Q: What is the target?

A: An aspartyl protease from Chloroflexota, possibly just one domain of it. The site spans several strands, a neighboring helix and the C-terminal tail. All structures and binding effects here are computed, not measured, and may be mistaken.

Q: The target sequence is: MGVTYARGSITGKSGSRPYEFLVDTGATWLSIPPADIGVLELEALGRNAPITTPNGVFYLPLYRADGVLEGVPFSTYLVEAYIPIVGYRLLQDLGFVVDVLEERIALRTEWLGNLP

The starting minibinder, our first reference, is: MEEIEEVKEEIKELIKKLFKKNPKLAAAFYYMVSKLYEANKNGDLDEYLYSMYNFFASYVKKNIDKFDEETKKIVKEILSLLIKLLSLLRNQ

The predicted pose of the binder on its target:
């Protein structure tokens, strides 16, 4: 049983960059390395995201990002992390499920009709 | 208020039709509608939602030649209704 990755890209003011995101449903946020945030010139939101750990809560700045995840376009917020990660919030928002056996993410085969 | 719900339901039906032909694009529009509604509840409708709409409209424009004619019609109608919905929500 291996680790699941998902392919995508992030677009900022200064261009786009492809990523292989670690799929981590234990993480809340989409993330990319801080150096990449600078290179892409992502817009800082001026707000912080709470990051809950077993040892407490710490805060990281939120950035606005446009992108694509496995062919699905999105516009969301992300935080920095040492590697690219896609967390549960974006997966849930786009309707992806994680197939650990096949080591990939896939859209649900059901209608995505529970709009609020 | 009644017009908002009518537009929302119309978009929903179009997304259902789109899902049968292009599930990934339907997921993207479902995502945008969900974020619009969430932002409306939180009173955060301005810059973010128009920026998101512009990104999706641009994405569609760049990829329009890859869609069949039925998909093109559905997608154009969804985008038209989304901008209408944004306008209605901003004015309520």
């Amino acid at each position: 049983m291996g680790v699941t990755y998902a392919r995508g890209s992030i677009t900022g003011k200064s261009g786009s960059r492809p990523y292989e995101f670690l799929v981590d449903t234990g993480a809340t946020w989409l993330s990319i390395p801080p150096a990449d945030i600078g290179v892409l010139e992502l817009e800082a939101l001026g707000r912080n995201a709470p990051i809950t750990t077993p040892n407490g809560v710490f805060y990281l700045p939120l950035y606005r990002a446009d992108g694509v995840l496995e062919g699905v376009p999105f516009s969301t917020y992300l935080v920095e992390a040492y590697i690219p990660i896609v967390g549960y919030r974006l997966l849930q928002d786009l309707g992806f499920v994680v197939d650990v056996l096949e080591e990939r993410i896939a859209l649900r085969t059901e209608w995505l009709g529970n709009l609020p | 208020m009644e017009e908002i719900e009518e537009v929302k339901e119309e978009i929903k039906e179009l997304i259902k039709k789109l899902f049968k032909k292009n599930p990934k694009l339907a997921a993207a529009f479902y995502y945008m509608v969900s974020k619009l509604y969430e932002a409306n509840k939180n009173g955060d409708l301005d810059e973010y939602l128009y920026s998101m709409y512009n990104f999706f409209a641009s994405y569609v424009k760049k990829n329009i030649d890859k869609f069949d004619e039925e998909t093109k019609k559905i997608v154009k109608e969804i985008l038209s209704l989304l901008i209408k919905l944004l306008s209605l929500l901003r004015n309520q």

How do they meet?

A: The binder's first helix lies along the target's tail. Its second reaches target L94 and L107, and its third covers the strand surface around target P73.

Q: How would you classify the effect of binder mutations A27V and Y30Q on affinity: enhancing, neutral or detrimental?

A: Enhancing, by prediction, so they enter the reference. In the second helix, valine keeps alanine's contact with target L107 and also reaches L94, plausibly filling hydrophobic space. Glutamine stays against target L115 and trades L112 for W111. Elsewhere, binder E47 gains a salt bridge to target R64, while binder Y48 loses its hold. Neither mutation can take sole credit.

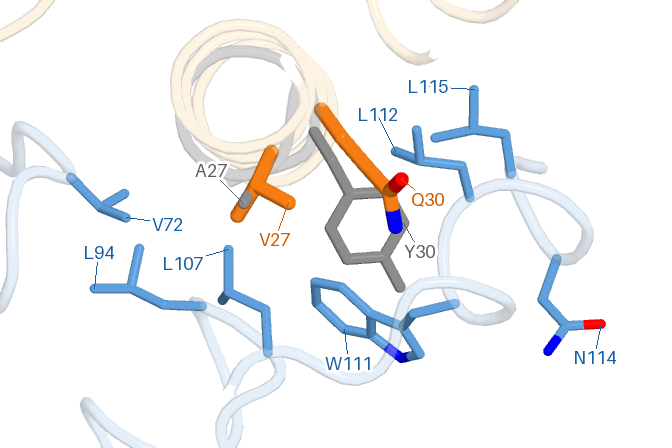
Y30Q and A27V near target L94, L107, W111 and L115, with old side chains gray, new ones orange and target residues blue. These views use one predicted model apiece and draw its polar contacts as dashes; the text goes by what most predictions agree on, which may be fewer bonds.

Q: If built, would a variant with K12R and I15F beat the reference?

A: Probably not; it is predicted to fall short. In the first helix, arginine keeps lysine's hydrogen bond to the target's P116 backbone but stops packing against L115 and P116. Phenylalanine meets target L115, as isoleucine does. The lost packing may be the cost.

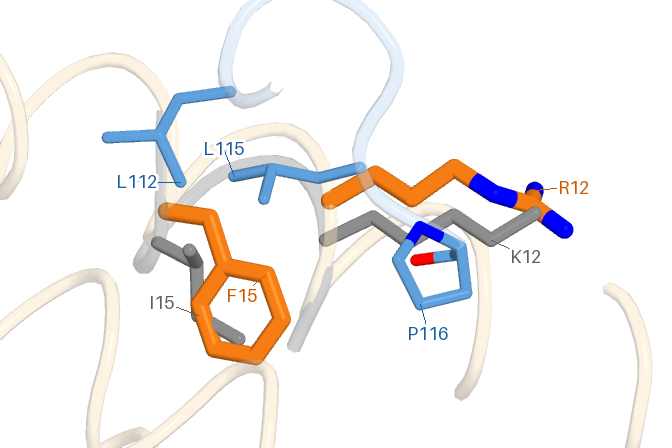
K12R and I15F beside target L112, L115 and P116.

Q: True or false: V27F with E47D would favor binding.

A: False; the pair is predicted to disfavor it strongly, leaving no reliable pose. Phenylalanine may be too big for valine's place against target L94 and L107, and the shorter aspartate, in the third helix, may not reach target R64.

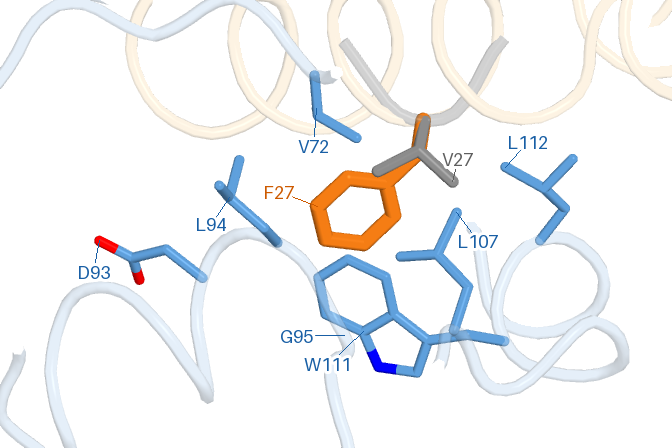
V27F laid onto the reference pose, near target L94 and L107.

Q: What are K35L and Y59D likely to do to binding?

A: Likely diminish it sharply, and the modelled placement becomes uncertain. Leucine cannot form binder K35's salt bridge with target D93, and aspartate puts a charge where the third helix's tyrosine rests on target P73. Either could matter.

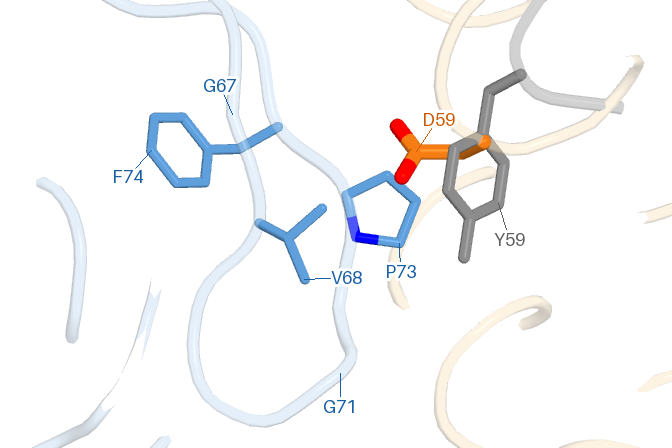
Y59D overlaid on the reference pose, beside target V68 and P73.

Q: Tell me plainly whether Y37H with F55K helps or harms binding.

A: Harms, heavily, in the prediction; no convincing complex forms. In the reference, binder Y37 leans on target P116, and binder F55 spreads over target D66, P73 and F74. Lysine might pair with D66, but offers no flat face to cover that patch.

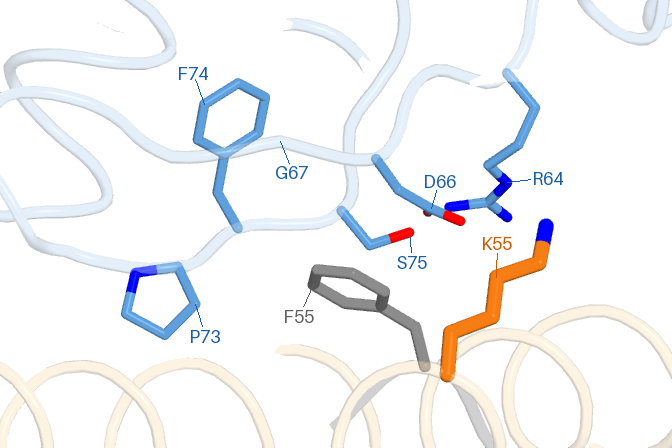
F55K placed on the reference pose, by target D66, P73 and F74.

Q: Can you tell me whether Q30M and F55I damage the interface?

A: Yes, binding likely suffers greatly, with no dependable pose to inspect. Methionine replaces the polar glutamine next to target W111 and L115. Isoleucine keeps position 55 hydrophobic, but may lack the ring's reach.

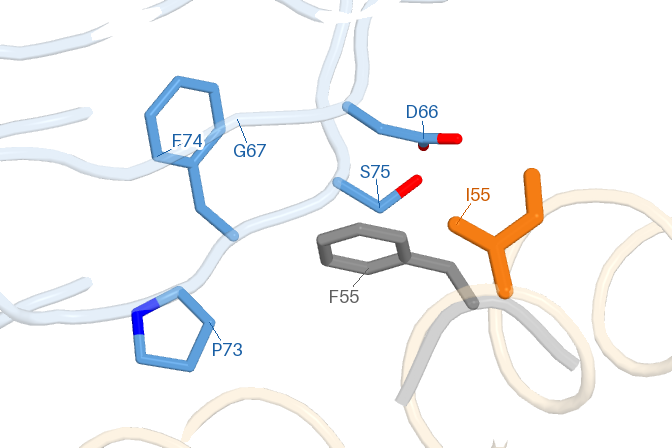
F55I laid onto the reference pose, near target D66, P73 and F74.

Q: Are Q30E and Y59H enhancing, neutral or detrimental?

A: Predicted to be severely detrimental, with the binder's position unresolved. Glutamate brings charge against target W111 and L115, while histidine offers target P73 a smaller, more polar ring. Both plausibly suit nonpolar neighbors poorly.

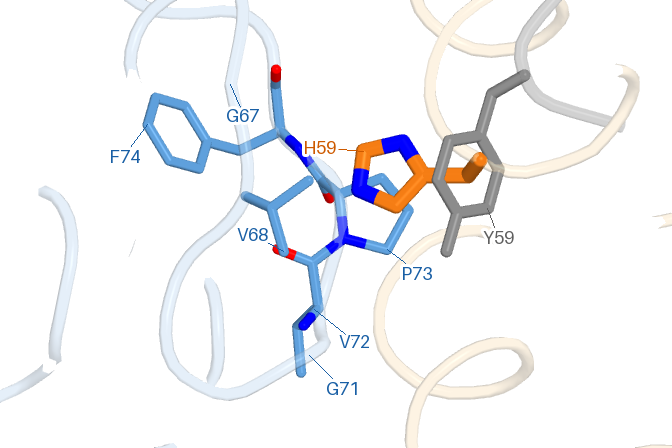
Y59H overlaid on the reference pose, beside target V68 and P73.

Q: Would a binder carrying A28I and Y31H outdo the reference?

A: Probably not; it is expected to fall far short, without a credible pose. Binder A28 sits against target P73, where isoleucine may not fit. Histidine shortens binder Y31, which packs against target F74, D93 and L94 and hydrogen-bonds to the S75 backbone.

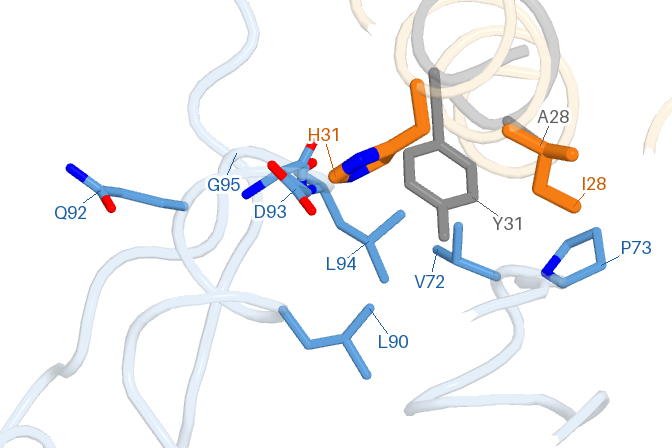
Y31H and A28I on the reference pose, near target P73, D93 and L94.

Q: True or false: A28I with Y59F would favor binding.

A: False; the prediction is much worse and gives no trustworthy pose. Both original residues touch target P73. Position 59 loses only a hydroxyl, so crowding by the recurring isoleucine is the likelier cause, though unproven.

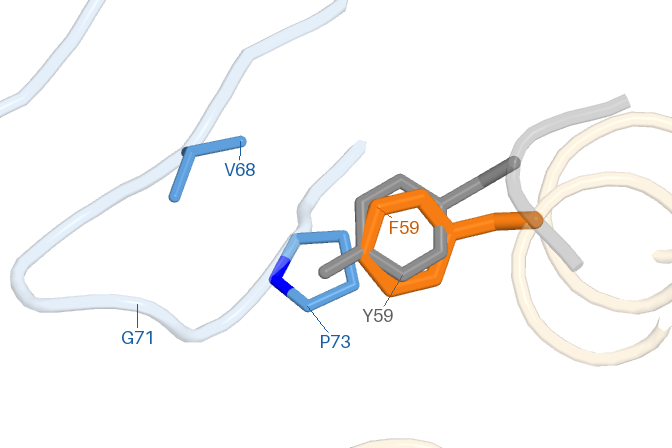
Y59F near target V68, G71 and P73.

Q: What are E47R and F55L likely to do?

A: Likely weaken binding greatly; the binder has no clear placement. Arginine would face target R64 with a like charge in place of a salt bridge, and leucine removes the ring over target P73 and F74.

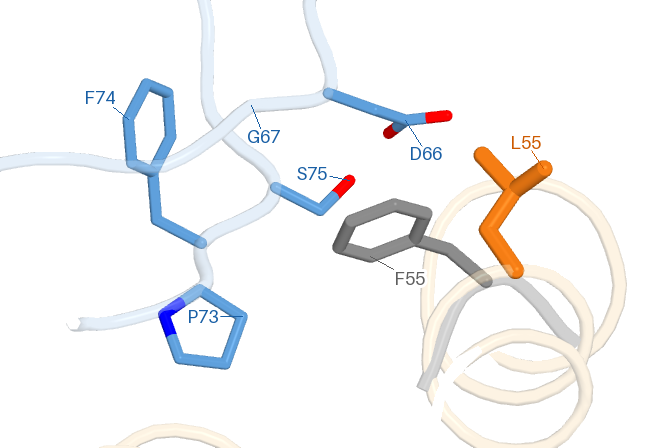
F55L laid onto the reference pose, by target D66, P73 and F74.

Q: Do K12R and F19L help or harm?

A: Neither, really, by prediction, so the reference stays. Arginine keeps target L115 but loses lysine's contacts with P116. Leucine, in the first helix, meets target L112 just as phenylalanine does, suggesting that this ring is dispensable.

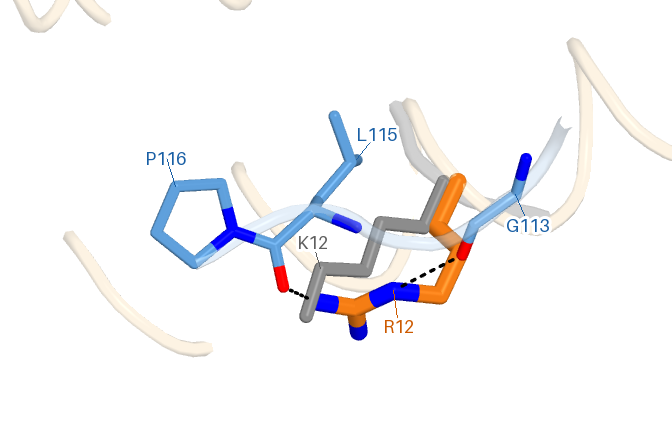
K12R beside target G113, L115 and P116.

Q: Do F55L and Y59R damage the interface?

A: Yes, binding likely suffers badly, and no firm pose emerges. Together they strip the aromatic rings at these positions from target P73. Rings often stack well on proline, which leucine and arginine may not reproduce.

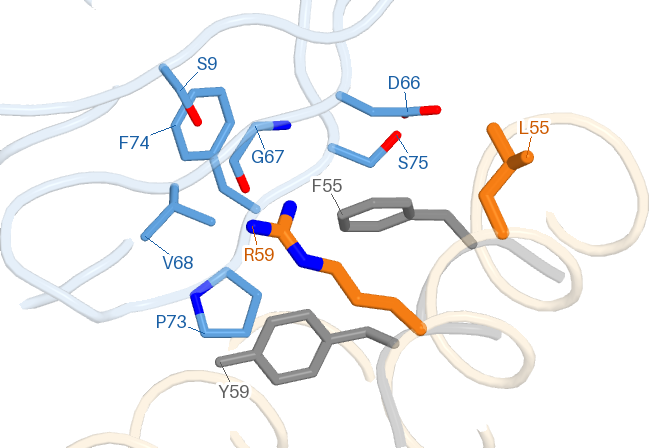
F55L and Y59R overlaid on the reference pose, around target D66, P73 and F74.

Q: How would you classify K12F with F19N?

A: Very detrimental in the model, which cannot place the binder reliably. Phenylalanine's side chain cannot hydrogen-bond to target P116 as lysine's can, and asparagine puts a polar group by target L112. The blame cannot be divided.

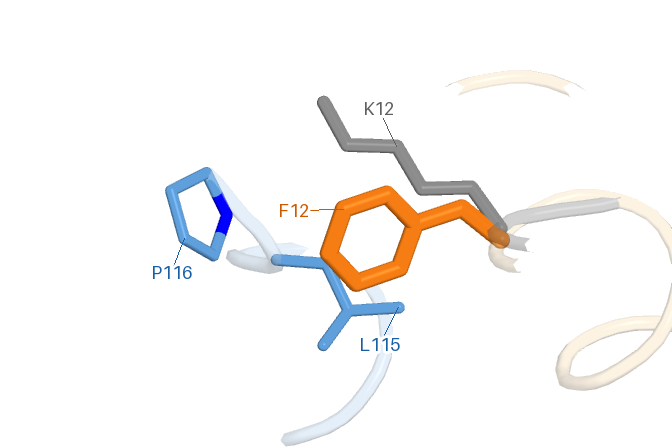
K12F placed on the reference pose, near target L115 and P116.

Q: Would a V27P and Y31H variant beat the reference?

A: Probably not; its predicted binding is far poorer. Histidine keeps tyrosine's contacts, but proline loses target L94, retaining L107, and may distort the second helix. Binder E47 swaps target R64 for R47, and new salt bridges join binder E38 to target R89 and binder D44 to target R47, evidently without compensating.

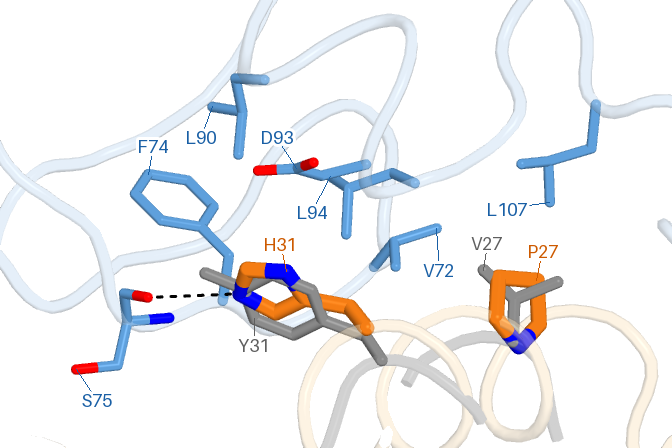
Y31H and V27P near target F74, S75, L94 and L107.

Q: True or false: Y48N with S51H would favor binding.

A: True, as predicted, and both join the reference. In the third helix, Y48 has no lasting contact and S51 only grazes target R64. Asparagine now hydrogen-bonds to target R64 and Y77, while histidine packs against R64 and D66 and hydrogen-bonds to D66. This charged patch seems to reward polar partners that reach it.

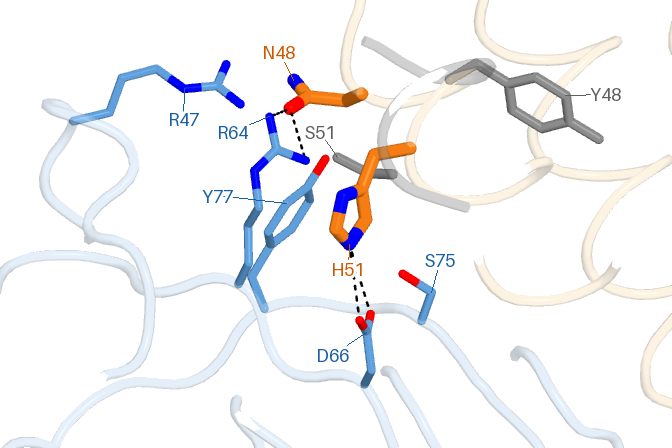
S51H and Y48N facing target R64, D66 and Y77.

Q: What are F19A and A28G likely to do to binding?

A: Likely enhance it, and both are carried forward. Position 19 moves from target W111 to L112, and glycine only brushes target V72 and P73, where alanine packs on P73. Some tail contacts vanish, but binder V27 gains target L112 and binder F55 gains target G67. Smaller residues may let the helices settle closer.

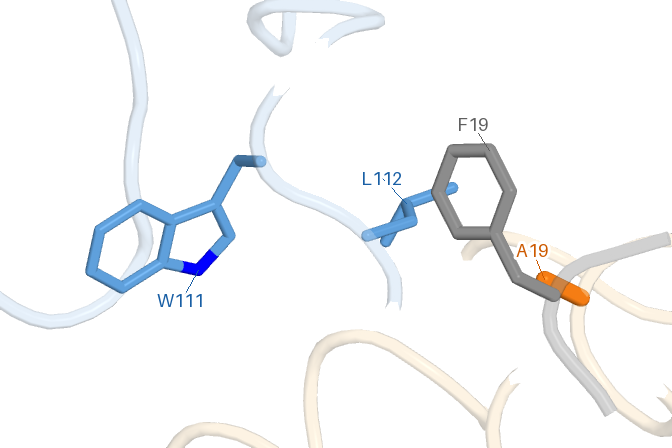
F19A beside target W111 and L112.

Q: Plainly, do K16H and F55L help or harm?

A: They harm predicted binding severely. Position 16, in the first helix, hardly meets the target with either residue. Leucine keeps target D66 and touches S75 but loses G67, P73 and F74, while binder Y37 loses target P116. The missing ring is the likelier cause.

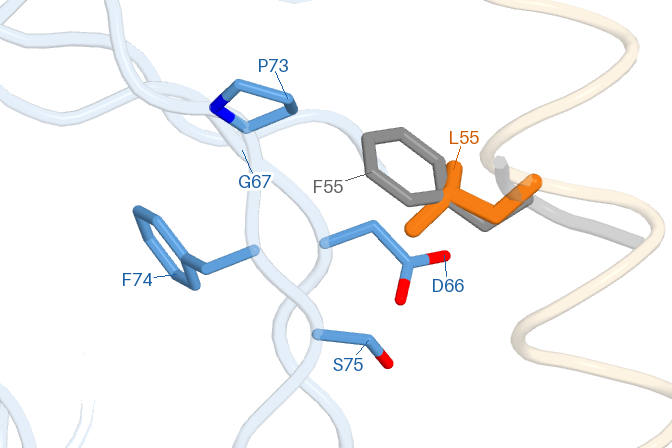
F55L near target D66, P73, F74 and S75.

Q: Can you tell me whether L25Y and F56I damage the interface?

A: Yes, binding likely suffers. Position 25, in the second helix, goes from skimming target P73 to no stable contact. Isoleucine still meets P73, but neighboring binder F55 loses it, and binder Y31 stops packing on target S75. Although binder Y59 gains target V68, the central packing seems disturbed.

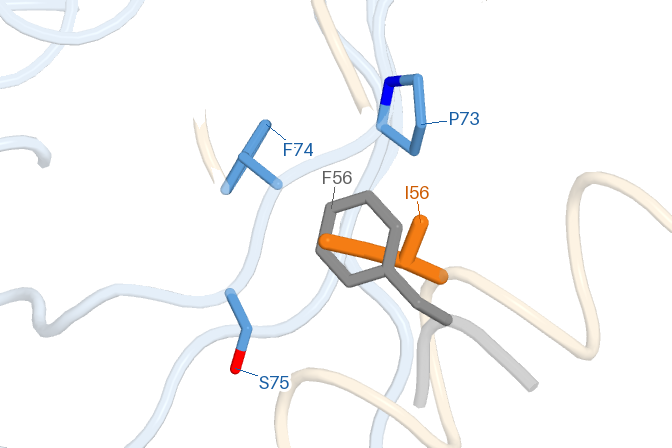
F56I beside target P73, F74 and S75.

Q: Are K12V and Y31Q enhancing, neutral or detrimental?

A: Detrimental, the prediction says. Valine keeps target L115 but loses G113. Glutamine preserves the hydrogen bond to the target's S75 backbone and the L94 contact, yet gives up packing on F74, S75 and D93. That suggests the ring matters beyond its hydrogen bond.

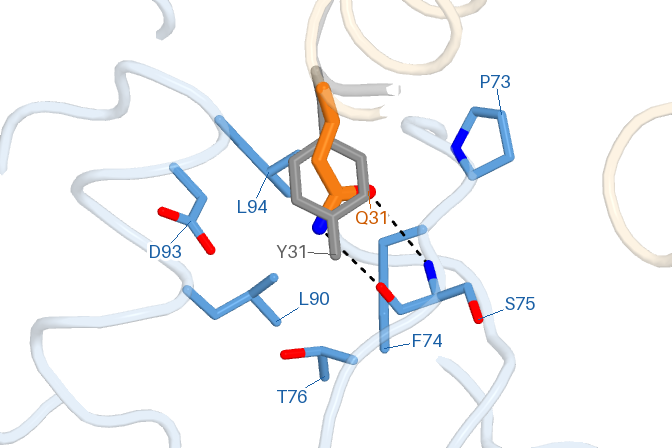
Y31Q near target F74, S75, D93 and L94.

Q: Which design comes out best?

A: The one carrying F19A, V27 and Q30 from the first round, A28G, Y48N and S51H. It is predicted to bind far better than the start, with a confidently modelled interface.

Its sequence is: MEEIEEVKEEIKELIKKLAKKNPKLAVGFQYMVSKLYEANKNGDLDENLYHMYNFFASYVKKNIDKFDEETKKIVKEILSLLIKLLSLLRNQ

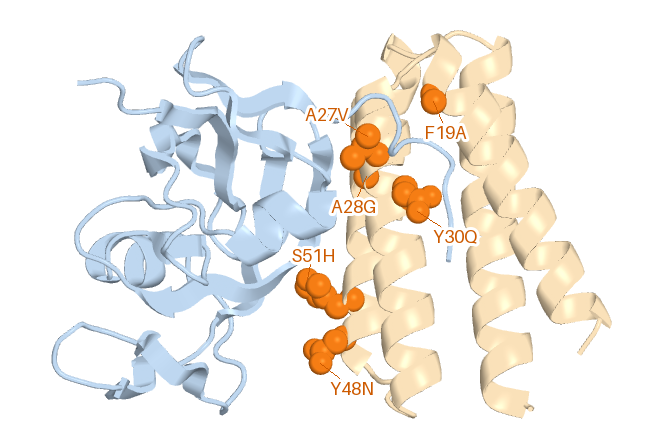
The final complex, with the target pale blue, the binder pale orange and side chains that differ from the start as orange spheres.

Q: What does this target want from a binder?

A: Every round pairs mutations, so individual preferences are inferences. The predictions favor aromatic cover around target P73 and F74, from binder F55 above all, with Y31, F56 and Y59. They favor a modest hydrophobic residue at binder position 27 against target L94 and L107, and very little side chain at 28.

Around that core, they favor hydrogen-bonding binder residues N48 and H51 facing target R64 and D66, and retain binder K35 opposite target D93. Along the target's tail, binder K12, Q30 and Y37 supply contacts, and alanine suffices at 19.

They disfavor replacing the ring at binder position 55, even with another hydrophobic residue, adding bulk at 28, putting phenylalanine or proline at 27, and setting charges against the target's nonpolar patches.